# Stepwise redesign of a two-helix minibinder against an ATP-binding protein from Paenibacillaceae

The target is an ATP-binding protein from Paenibacillaceae; the sequence shown may be one domain of it. The binder is a 72-residue minibinder.

Target sequence: MRQVSVRLTPSMNEWAKLNGLVASFCKAQSLTNELRLDLQLVCEEWFTNIVVHGYEEGGIHPSGAAPIDAELRLEESDEIVLTFRDGAGFFNPLEREKPDLGLEAEERPIGGLGIHLIRAKMDNCSYARTNDRNVFAMRVTARRMKQ

Starting binder sequence: MKEKKEKKFRKFAEYIIKRIKRRLKEFSEEFNKKGLSPEEKKEAEEQFISYAGSLLKIFFEAMEEYIKEEKK

Every structure and every outcome below is a computed prediction, and none has been tested at the bench.

## 1. Lys5, Lys8, Phe9 and Glu65

Carrying lysine 5 to tyrosine, lysine 8 to tyrosine, phenylalanine 9 to tryptophan and glutamate 65 to proline, the binder is predicted to be impaired in binding relative to the running best, here the starting design. In that design, binder Lys8 rests against target Gly102 and Phe9 grazes target Leu101, while Lys5 and Glu65 have no steady partner. The variant has no dependable predicted placement, so its new contacts cannot be read. One possible reason is that proline fits poorly within the second helix, though the four substitutions are not separated. The starting design stays.

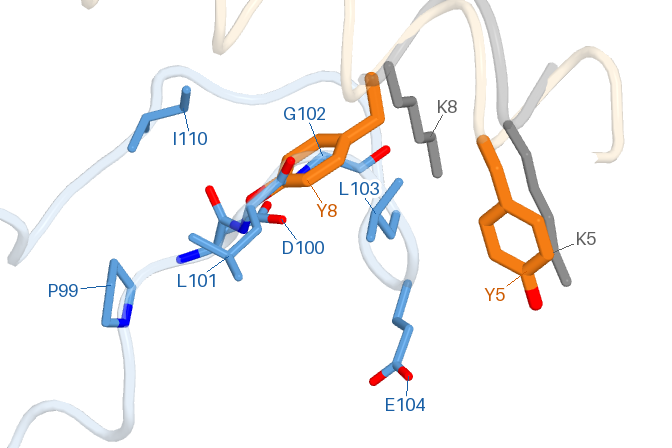
Close-up of lysine 8 to tyrosine and lysine 5 to tyrosine, laid onto the earlier design's pose, with old side chains gray, new ones orange and target residues, including Leu101, Gly102 and Ile110, blue. These views use one predicted model apiece and draw its polar contacts as dashes; a bond that most other predictions lack is treated as absent in the text.

## 2. Lys8, Glu46, Tyr51 and Ser54

After lysine 8 to alanine, glutamate 46 to serine, tyrosine 51 to lysine and serine 54 to valine, the binder is predicted to show a loss in affinity relative to the running best. Before the change, binder Glu46 forms a salt bridge with target Arg36, Tyr51 lies against target Leu41 and Glu44, Lys8 touches Gly102, and Ser54 makes slight contact with Leu41, Leu117 and Lys121. The model does not settle on a pose for the variant. Serine 46 carries no charge to pair with Arg36, which may contribute, but nothing here isolates it. None of the four is kept.

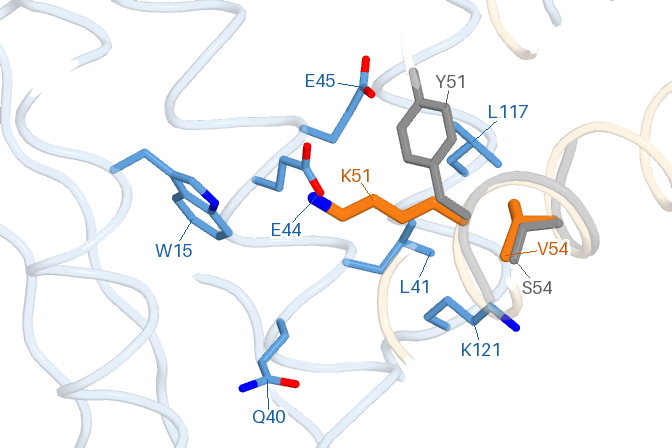
Close-up of serine 54 to valine and tyrosine 51 to lysine, laid onto the earlier design's pose, with target residues including Leu41, Glu44, Leu117 and Lys121.

## 3. Lys5, Tyr15, Arg23 and Ala62

This step looks at lysine 5 to threonine, tyrosine 15 to phenylalanine, arginine 23 to glutamine and alanine 62 to leucine. The predicted call is reduced binding. In the running best, binder Tyr15 sits against target Ile110 and Leu113, and Arg23 pairs its positive charge with target Glu44. Lys5 and Ala62 have no steady contact. With the variant's placement uncertain, the contacts do not show which substitution matters, and the starting design is retained.

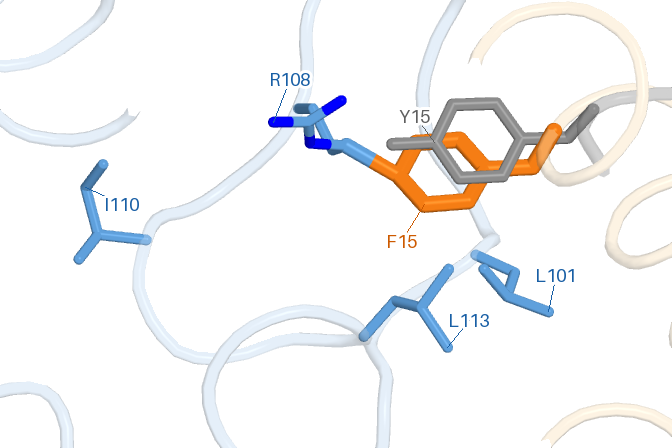
Close-up of tyrosine 15 to phenylalanine, with target residues Leu101, Arg108, Ile110 and Leu113.

## 4. Lys8, Lys11, Ala62 and Glu69

The affinity of the variant with lysine 8 to leucine, lysine 11 to serine, alanine 62 to arginine and glutamate 69 to alanine is estimated to be lower than that of the running best. Only Lys8 has a steady contact beforehand, against target Gly102; the other three binder positions touch nothing consistently. The variant yields no trustworthy interface. The known contacts are too few to explain the loss, and all four substitutions are dropped.

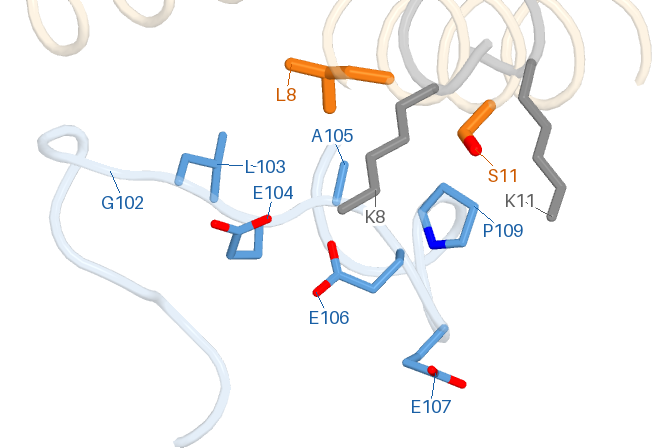
Close-up of lysine 8 to leucine and lysine 11 to serine, with target residues including Gly102, Leu103, Glu104 and Pro109.

## 5. Ser54

Computed scoring of serine 54 to valine against the target places it below the running best. This is a single substitution, so the predicted loss belongs to it alone. Ser54, on the second helix, makes only light contact with target Leu41, Leu117 and Lys121. Valine is bulkier and nonpolar, which may suit this spot beside a charged lysine less well. The variant's pose is not reliable enough to show what replaces the old contacts. Serine remains.

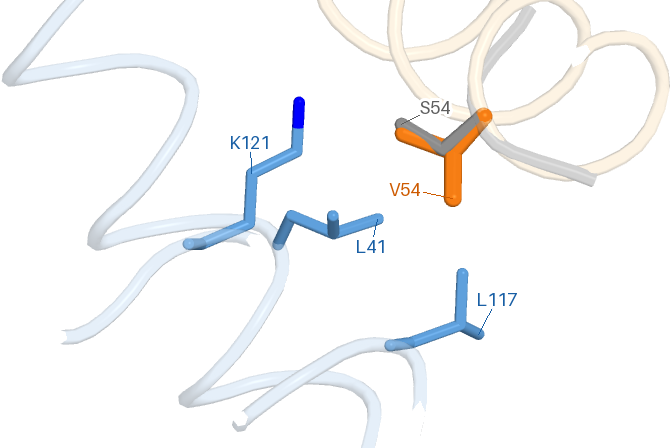
Close-up of serine 54 to valine, laid onto the earlier design's pose, with target residues Leu41, Leu117 and Lys121.

## 6. Arg19

Arginine 19 to histidine — predicted call: worse than the running best. Arg19, on the first helix, forms a salt bridge with target Glu45 and also lies along target Leu113. Histidine is smaller and usually carries much less positive charge, so it is probably a weaker partner for Glu45. Its actual contacts remain unknown, because the predicted placement is unreliable. As the only substitution, it accounts for the whole predicted loss, and Arg19 stays.

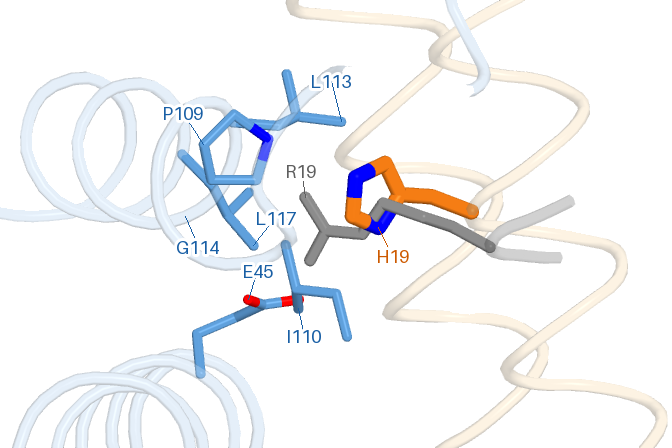
Close-up of arginine 19 to histidine, with target residues including Glu45, Ile110, Leu113 and Leu117.

## 7. Tyr15 and Glu46

With tyrosine 15 to tryptophan and glutamate 46 to threonine, the binder is expected to be impaired in binding relative to the running best. Tyr15 contacts target Ile110 and Leu113 from the first helix, while Glu46 on the second helix forms a salt bridge with target Arg36. Threonine is uncharged and cannot keep that salt bridge, a plausible part of the loss. Tryptophan 15 changes at the same time, however, and the variant gives no clear pose. The starting design carries on.

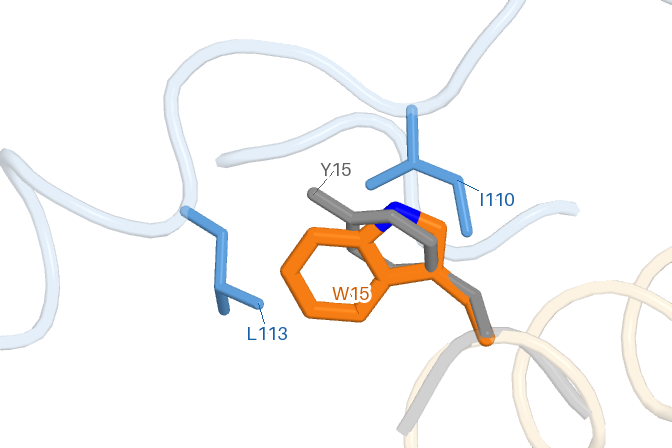
Close-up of tyrosine 15 to tryptophan, laid onto the earlier design's pose, with target residues Ile110 and Leu113.

## 8. Phe9, Arg23 and Tyr66

After phenylalanine 9 to tryptophan, arginine 23 to glutamate and tyrosine 66 to histidine, the binder is predicted to show a large loss in affinity relative to the running best. Arg23 forms a salt bridge with target Glu44, Phe9 just reaches target Leu101, and Tyr66 has no steady contact. Glutamate 23 would set a negative charge against the negative Glu44, likely turning attraction into repulsion. The other two substitutions may also contribute, and the model finds no convincing arrangement. All three are discarded.

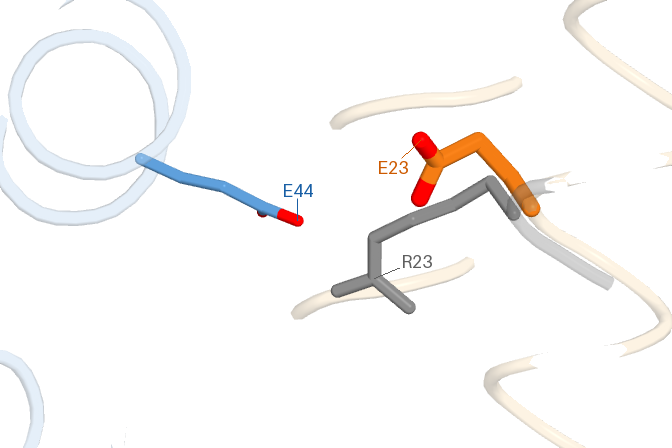
Close-up of arginine 23 to glutamate, laid onto the earlier design's pose, with target residue Glu44.

## 9. Tyr15, Arg19, Gln47 and Leu55

Examined here are tyrosine 15 to glutamine, arginine 19 to lysine, glutamine 47 to phenylalanine and leucine 55 to glutamine. The predicted call is reduced binding. Beforehand, Tyr15 meets target Ile110 and Leu113, Arg19 pairs with Glu45, Gln47 hydrogen-bonds to target Asn19 and lies on Gln40, and Leu55 covers target Leu113 and Leu117. Glutamine 55 would put a polar side chain against those two leucines, a possible cost. Four changes at once leave this unproven, and no interface can be read for the variant. The running best is unchanged.

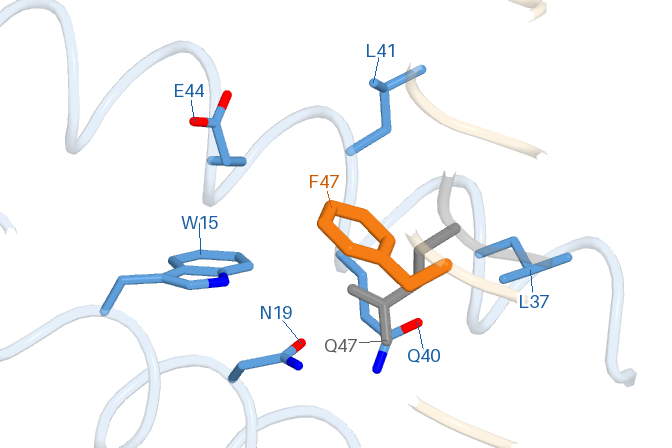
Close-up of glutamine 47 to phenylalanine, with target residues including Asn19, Leu37, Gln40 and Leu41.

## 10. Phe9, Ile16, Ala62 and Tyr66

The affinity of the variant with phenylalanine 9 to leucine, isoleucine 16 to tyrosine, alanine 62 to valine and tyrosine 66 to aspartate is estimated to be lower than that of the running best. The original contacts are slight: Phe9 brushes target Leu101 and Ile16 brushes target Leu113, while Ala62 and Tyr66 lack steady partners. The variant's position on the target is unresolved, and these contacts do not explain the result. The starting design is still the one carried forward.

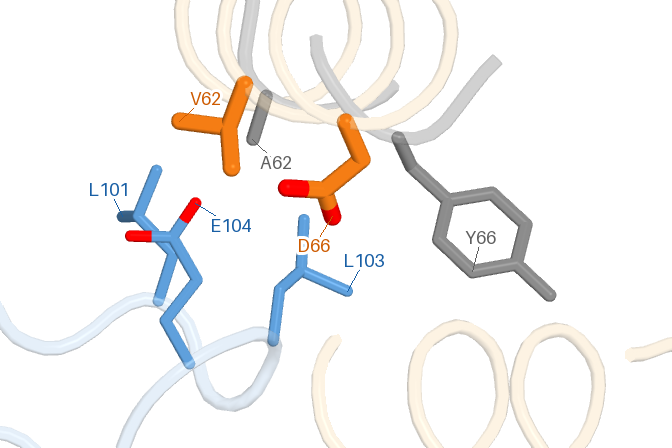
Close-up of alanine 62 to valine and tyrosine 66 to aspartate, laid onto the earlier design's pose, with target residues Leu101, Leu103 and Glu104.

## 11. Glu26 and Ser50

Computed scoring of glutamate 26 to tyrosine with serine 50 to tyrosine places the binder above the running best. Glu26 sits near target Glu44, a like charge; tyrosine 26 only lightly touches that residue. Ser50 rests on target Leu37, whereas tyrosine 50 spans Leu37, Asp38 and Leu41 and hydrogen-bonds to Asp38. Relief of the repulsion at Glu44 may help, but the two substitutions arrive together and the whole pose shifts. Both are carried forward in the new running best.

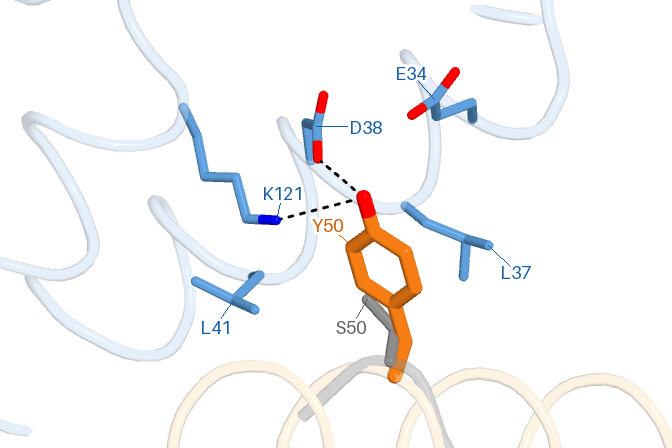
Close-up of serine 50 to tyrosine, with target residues Glu34, Leu37, Asp38, Leu41 and Lys121.

## 12. Ile16, Glu46, Gln47 and Tyr50

Isoleucine 16 to leucine, glutamate 46 to serine, glutamine 47 to asparagine and tyrosine 50 to isoleucine — predicted call: far worse than the running best. Before these changes, Ile16 contacts target Leu113, Glu46 pairs with Arg36, Gln47 hydrogen-bonds to Asn19, and Tyr50 hydrogen-bonds to Asp38 while covering Leu37 and Leu41. Isoleucine 50 has no polar group in its side chain to replace the bond to Asp38, which may account for some of the loss. The variant's own contacts are too uncertain to use. None of the four is adopted.

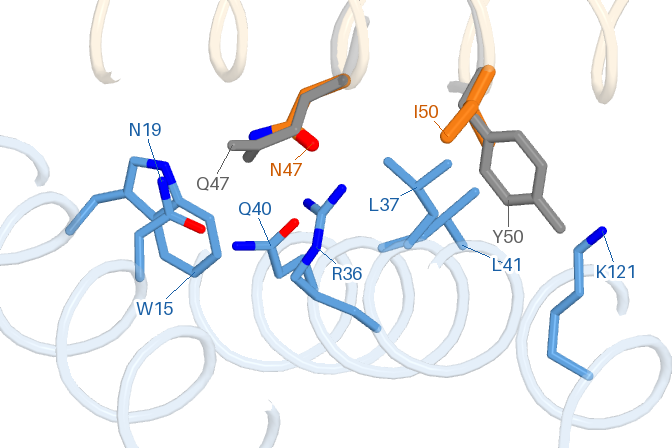
Close-up of tyrosine 50 to isoleucine and glutamine 47 to asparagine, laid onto the earlier design's pose, with target residues including Asn19, Leu37, Gln40 and Leu41.

## 13. Tyr15

Carrying tyrosine 15 to leucine, the binder is predicted to be improved in binding relative to the running best. Tyr15 hydrogen-bonds to the backbone of target Ile110 and sits against Leu113; leucine 15 gives up that bond and lies on Ile110 instead. On paper this is no richer in contacts, so the contacts do not explain the gain. The substitution stands alone, though, so the predicted benefit is its own. Leucine 15 joins the running best.

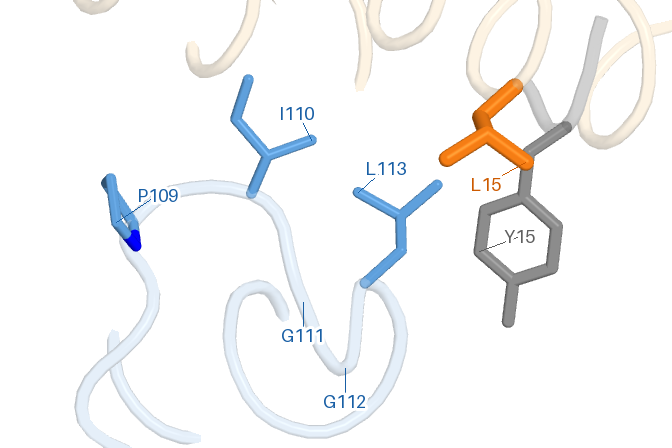
Close-up of tyrosine 15 to leucine, with target residues Pro109, Ile110, Gly111, Gly112 and Leu113.

## 14. Tyr26 and Ser54

After tyrosine 26 to aspartate and serine 54 to threonine, the binder is predicted to show a large loss in affinity relative to the running best. Tyr26 lightly touches target Glu44, and Ser54 now hydrogen-bonds to target Lys121. Aspartate 26 returns a negative charge to the neighborhood of Glu44, where repulsion is likely. Threonine 54 may matter too, since the pair is not split and no reliable pose emerges. Tyrosine 26 and serine 54 both stay.

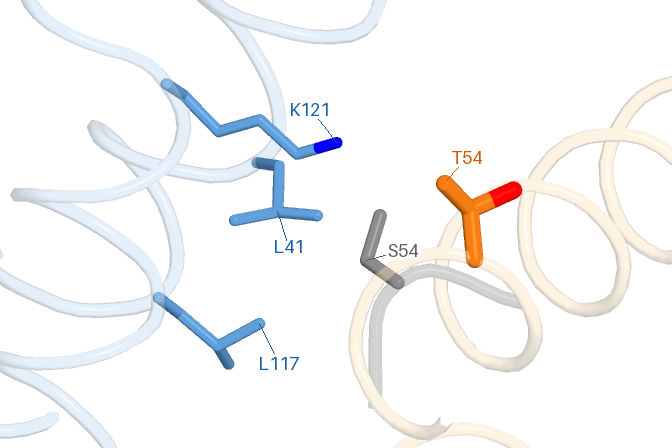
Close-up of serine 54 to threonine, laid onto the earlier design's pose, with target residues Leu41, Leu117 and Lys121.

## 15. Ile16, Gln47 and Tyr51

This step takes isoleucine 16 to phenylalanine, glutamine 47 to aspartate and tyrosine 51 to lysine. The predicted call is enhanced binding. Glutamine 47 hydrogen-bonds to target Asn19 and Gln40; aspartate 47 instead forms a salt bridge with Arg36 and touches Leu37. Lysine 51 contacts Leu37 and Leu41 and hydrogen-bonds to Gln40, replacing the tyrosine's bond to Glu45. Phenylalanine 16 has only a light touch on Leu113. The pose shifts: binder Glu46 releases Arg36, Arg22 gains a salt bridge with Glu44, and Tyr26 now meets Trp15 and Glu44. The opposite charges of Asp47 and Arg36 may favor the new arrangement, though the three changes are not separated. All three are kept.

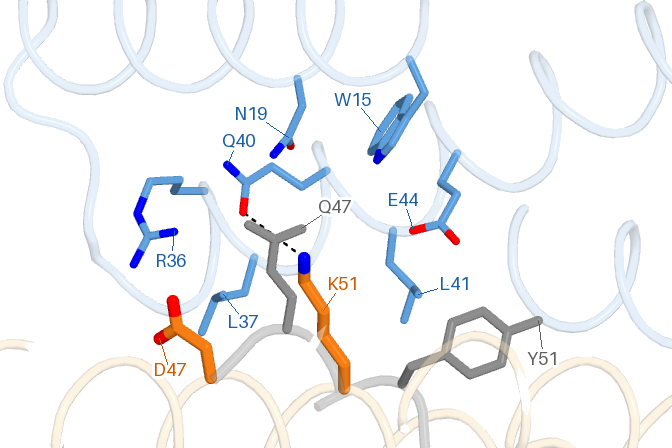
Close-up of tyrosine 51 to lysine and glutamine 47 to aspartate, with target residues including Arg36, Leu37, Gln40 and Leu41.

## 16. Phe12, Phe16, Pro38 and Glu46

The affinity of the variant with phenylalanine 12 to isoleucine, phenylalanine 16 to glutamine, proline 38 to aspartate and glutamate 46 to serine is estimated to be lower than that of the running best. Here the new contacts are readable. Phe12 lies on target Leu113, but isoleucine 12 turns up on Leu103; glutamine 16 keeps only a slight touch on Leu113. Positions 38 and 46 have no steady contact before or after. Binder Leu55 gains Leu41, while Arg19 loses Leu113 and Ala62 loses His116. The smaller, non-aromatic isoleucine may hold the Leu113 region less well. The running best stands.

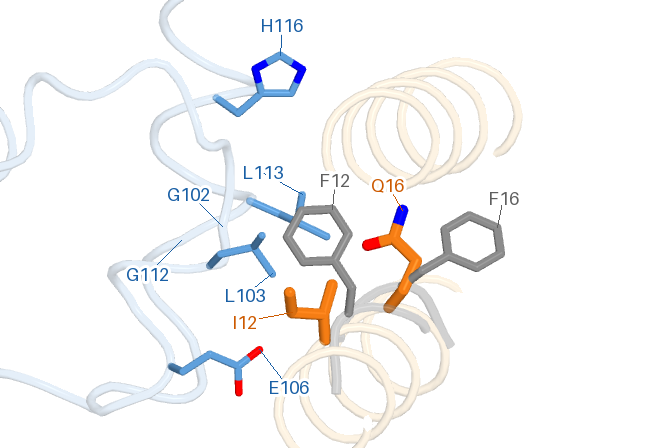
Close-up of phenylalanine 12 to isoleucine and phenylalanine 16 to glutamine, with target residues including Leu103, Gly112, Leu113 and His116.

## 17. Leu15, Arg23, Ile58 and Glu64

Computed scoring of leucine 15 to glutamine, arginine 23 to glutamine, isoleucine 58 to valine and glutamate 64 to aspartate places the binder above the running best. Leucine 15 only skims target Pro109 and Leu113; the glutamine side chain hydrogen-bonds to the backbone of Leu113 and rests on that residue. Glutamine 23 trades a salt bridge with Glu44 for a hydrogen bond, and valine 58 adds Leu113 to the existing contacts with His116 and Leu117. Position 64 has no steady contact either way, and Lys51 loses its bond to Gln40. The polar glutamine 15 can make a bond that leucine cannot, a possible source of gain, but the four are untested singly. All are carried forward.

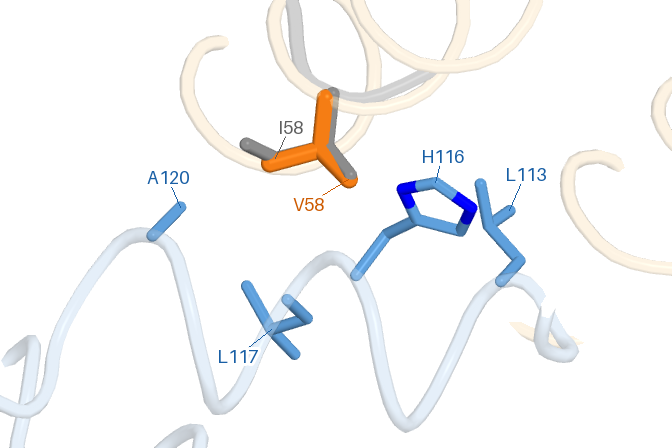
Close-up of isoleucine 58 to valine, with target residues Leu113, His116, Leu117 and Ala120.

## 18. Phe12, Ser54, Phe59 and Ala62

Phenylalanine 12 to isoleucine, serine 54 to valine, phenylalanine 59 to lysine and alanine 62 to leucine — predicted call: far worse than the running best. Phe12 covers target Gly112 and Leu113, Ser54 hydrogen-bonds to Lys121, Phe59 lightly meets Leu113, and Ala62 lies on His116. Valine 54 cannot make the side-chain hydrogen bond to Lys121, which may be one cost among several. The variant again lacks a dependable pose, so blame cannot be divided. All four are rejected.

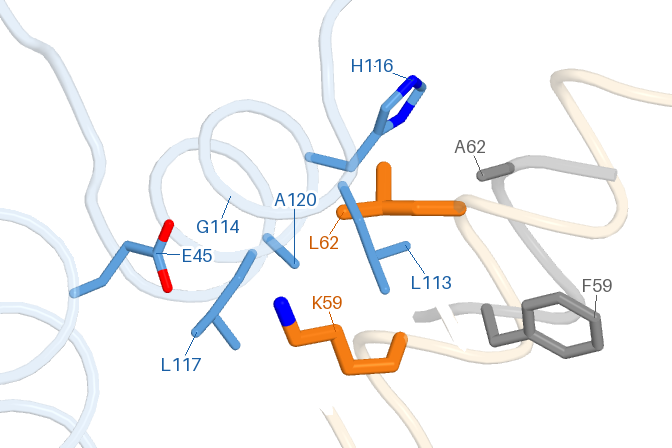
Close-up of alanine 62 to leucine and phenylalanine 59 to lysine, laid onto the earlier design's pose, with target residues including Leu113, His116, Leu117 and Ala120.

## The overall best design

The overall best is the binder from step 17, predicted to rank far above the starting design, with a confidently modelled interface. Whether it binds in reality is unknown.

Final binder sequence: MKEKKEKKFRKFAEQFIKRIKRQLKYFSEEFNKKGLSPEEKKEAEEDFIYKAGSLLKVFFEAMDEYIKEEKK

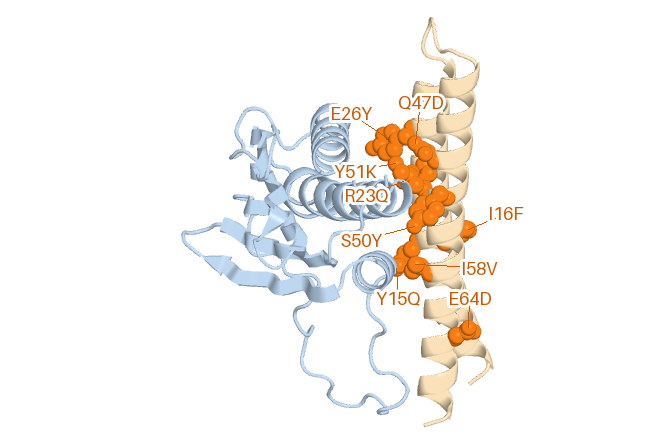
The whole final complex, with the target pale blue, the binder pale orange and the side chains that differ from the start shown as orange spheres.

## What this target wants from a binder

The predictions favor matching charge along the first helix. Target Glu44 and Glu45 face binder Arg19 and Arg22, and histidine at 19 is predicted to cost affinity by itself. Position 23 accepts glutamine in the final context, although glutamine there also appears in an earlier losing group; glutamate is best avoided. Position 26 favors tyrosine, which meets Trp15 and Glu44, over an acidic residue.

On the second helix, aspartate 47 answers target Arg36, and tyrosine 50 combines contact with Leu37 and a hydrogen bond to Asp38. Lysine 51 suits the final arrangement but loses in a group made on the starting design, so its value seems to depend on its surroundings.

Around target Leu113, His116 and Leu117, the predictions favor phenylalanine 12, valine 58 and a small alanine 62. Isoleucine at 12 and larger side chains at 62 appear only in losing groups. At 15, leucine improves on tyrosine alone, and glutamine follows within a winning group, yet glutamine also loses in an earlier one. Serine 54 is worth keeping beside Lys121: valine loses there even as a lone substitution.

The main things to avoid are acidic side chains near Glu44 and Glu45, and bulkier replacements at Ser54. Most other lessons rest on grouped substitutions and remain tentative until each is tried singly.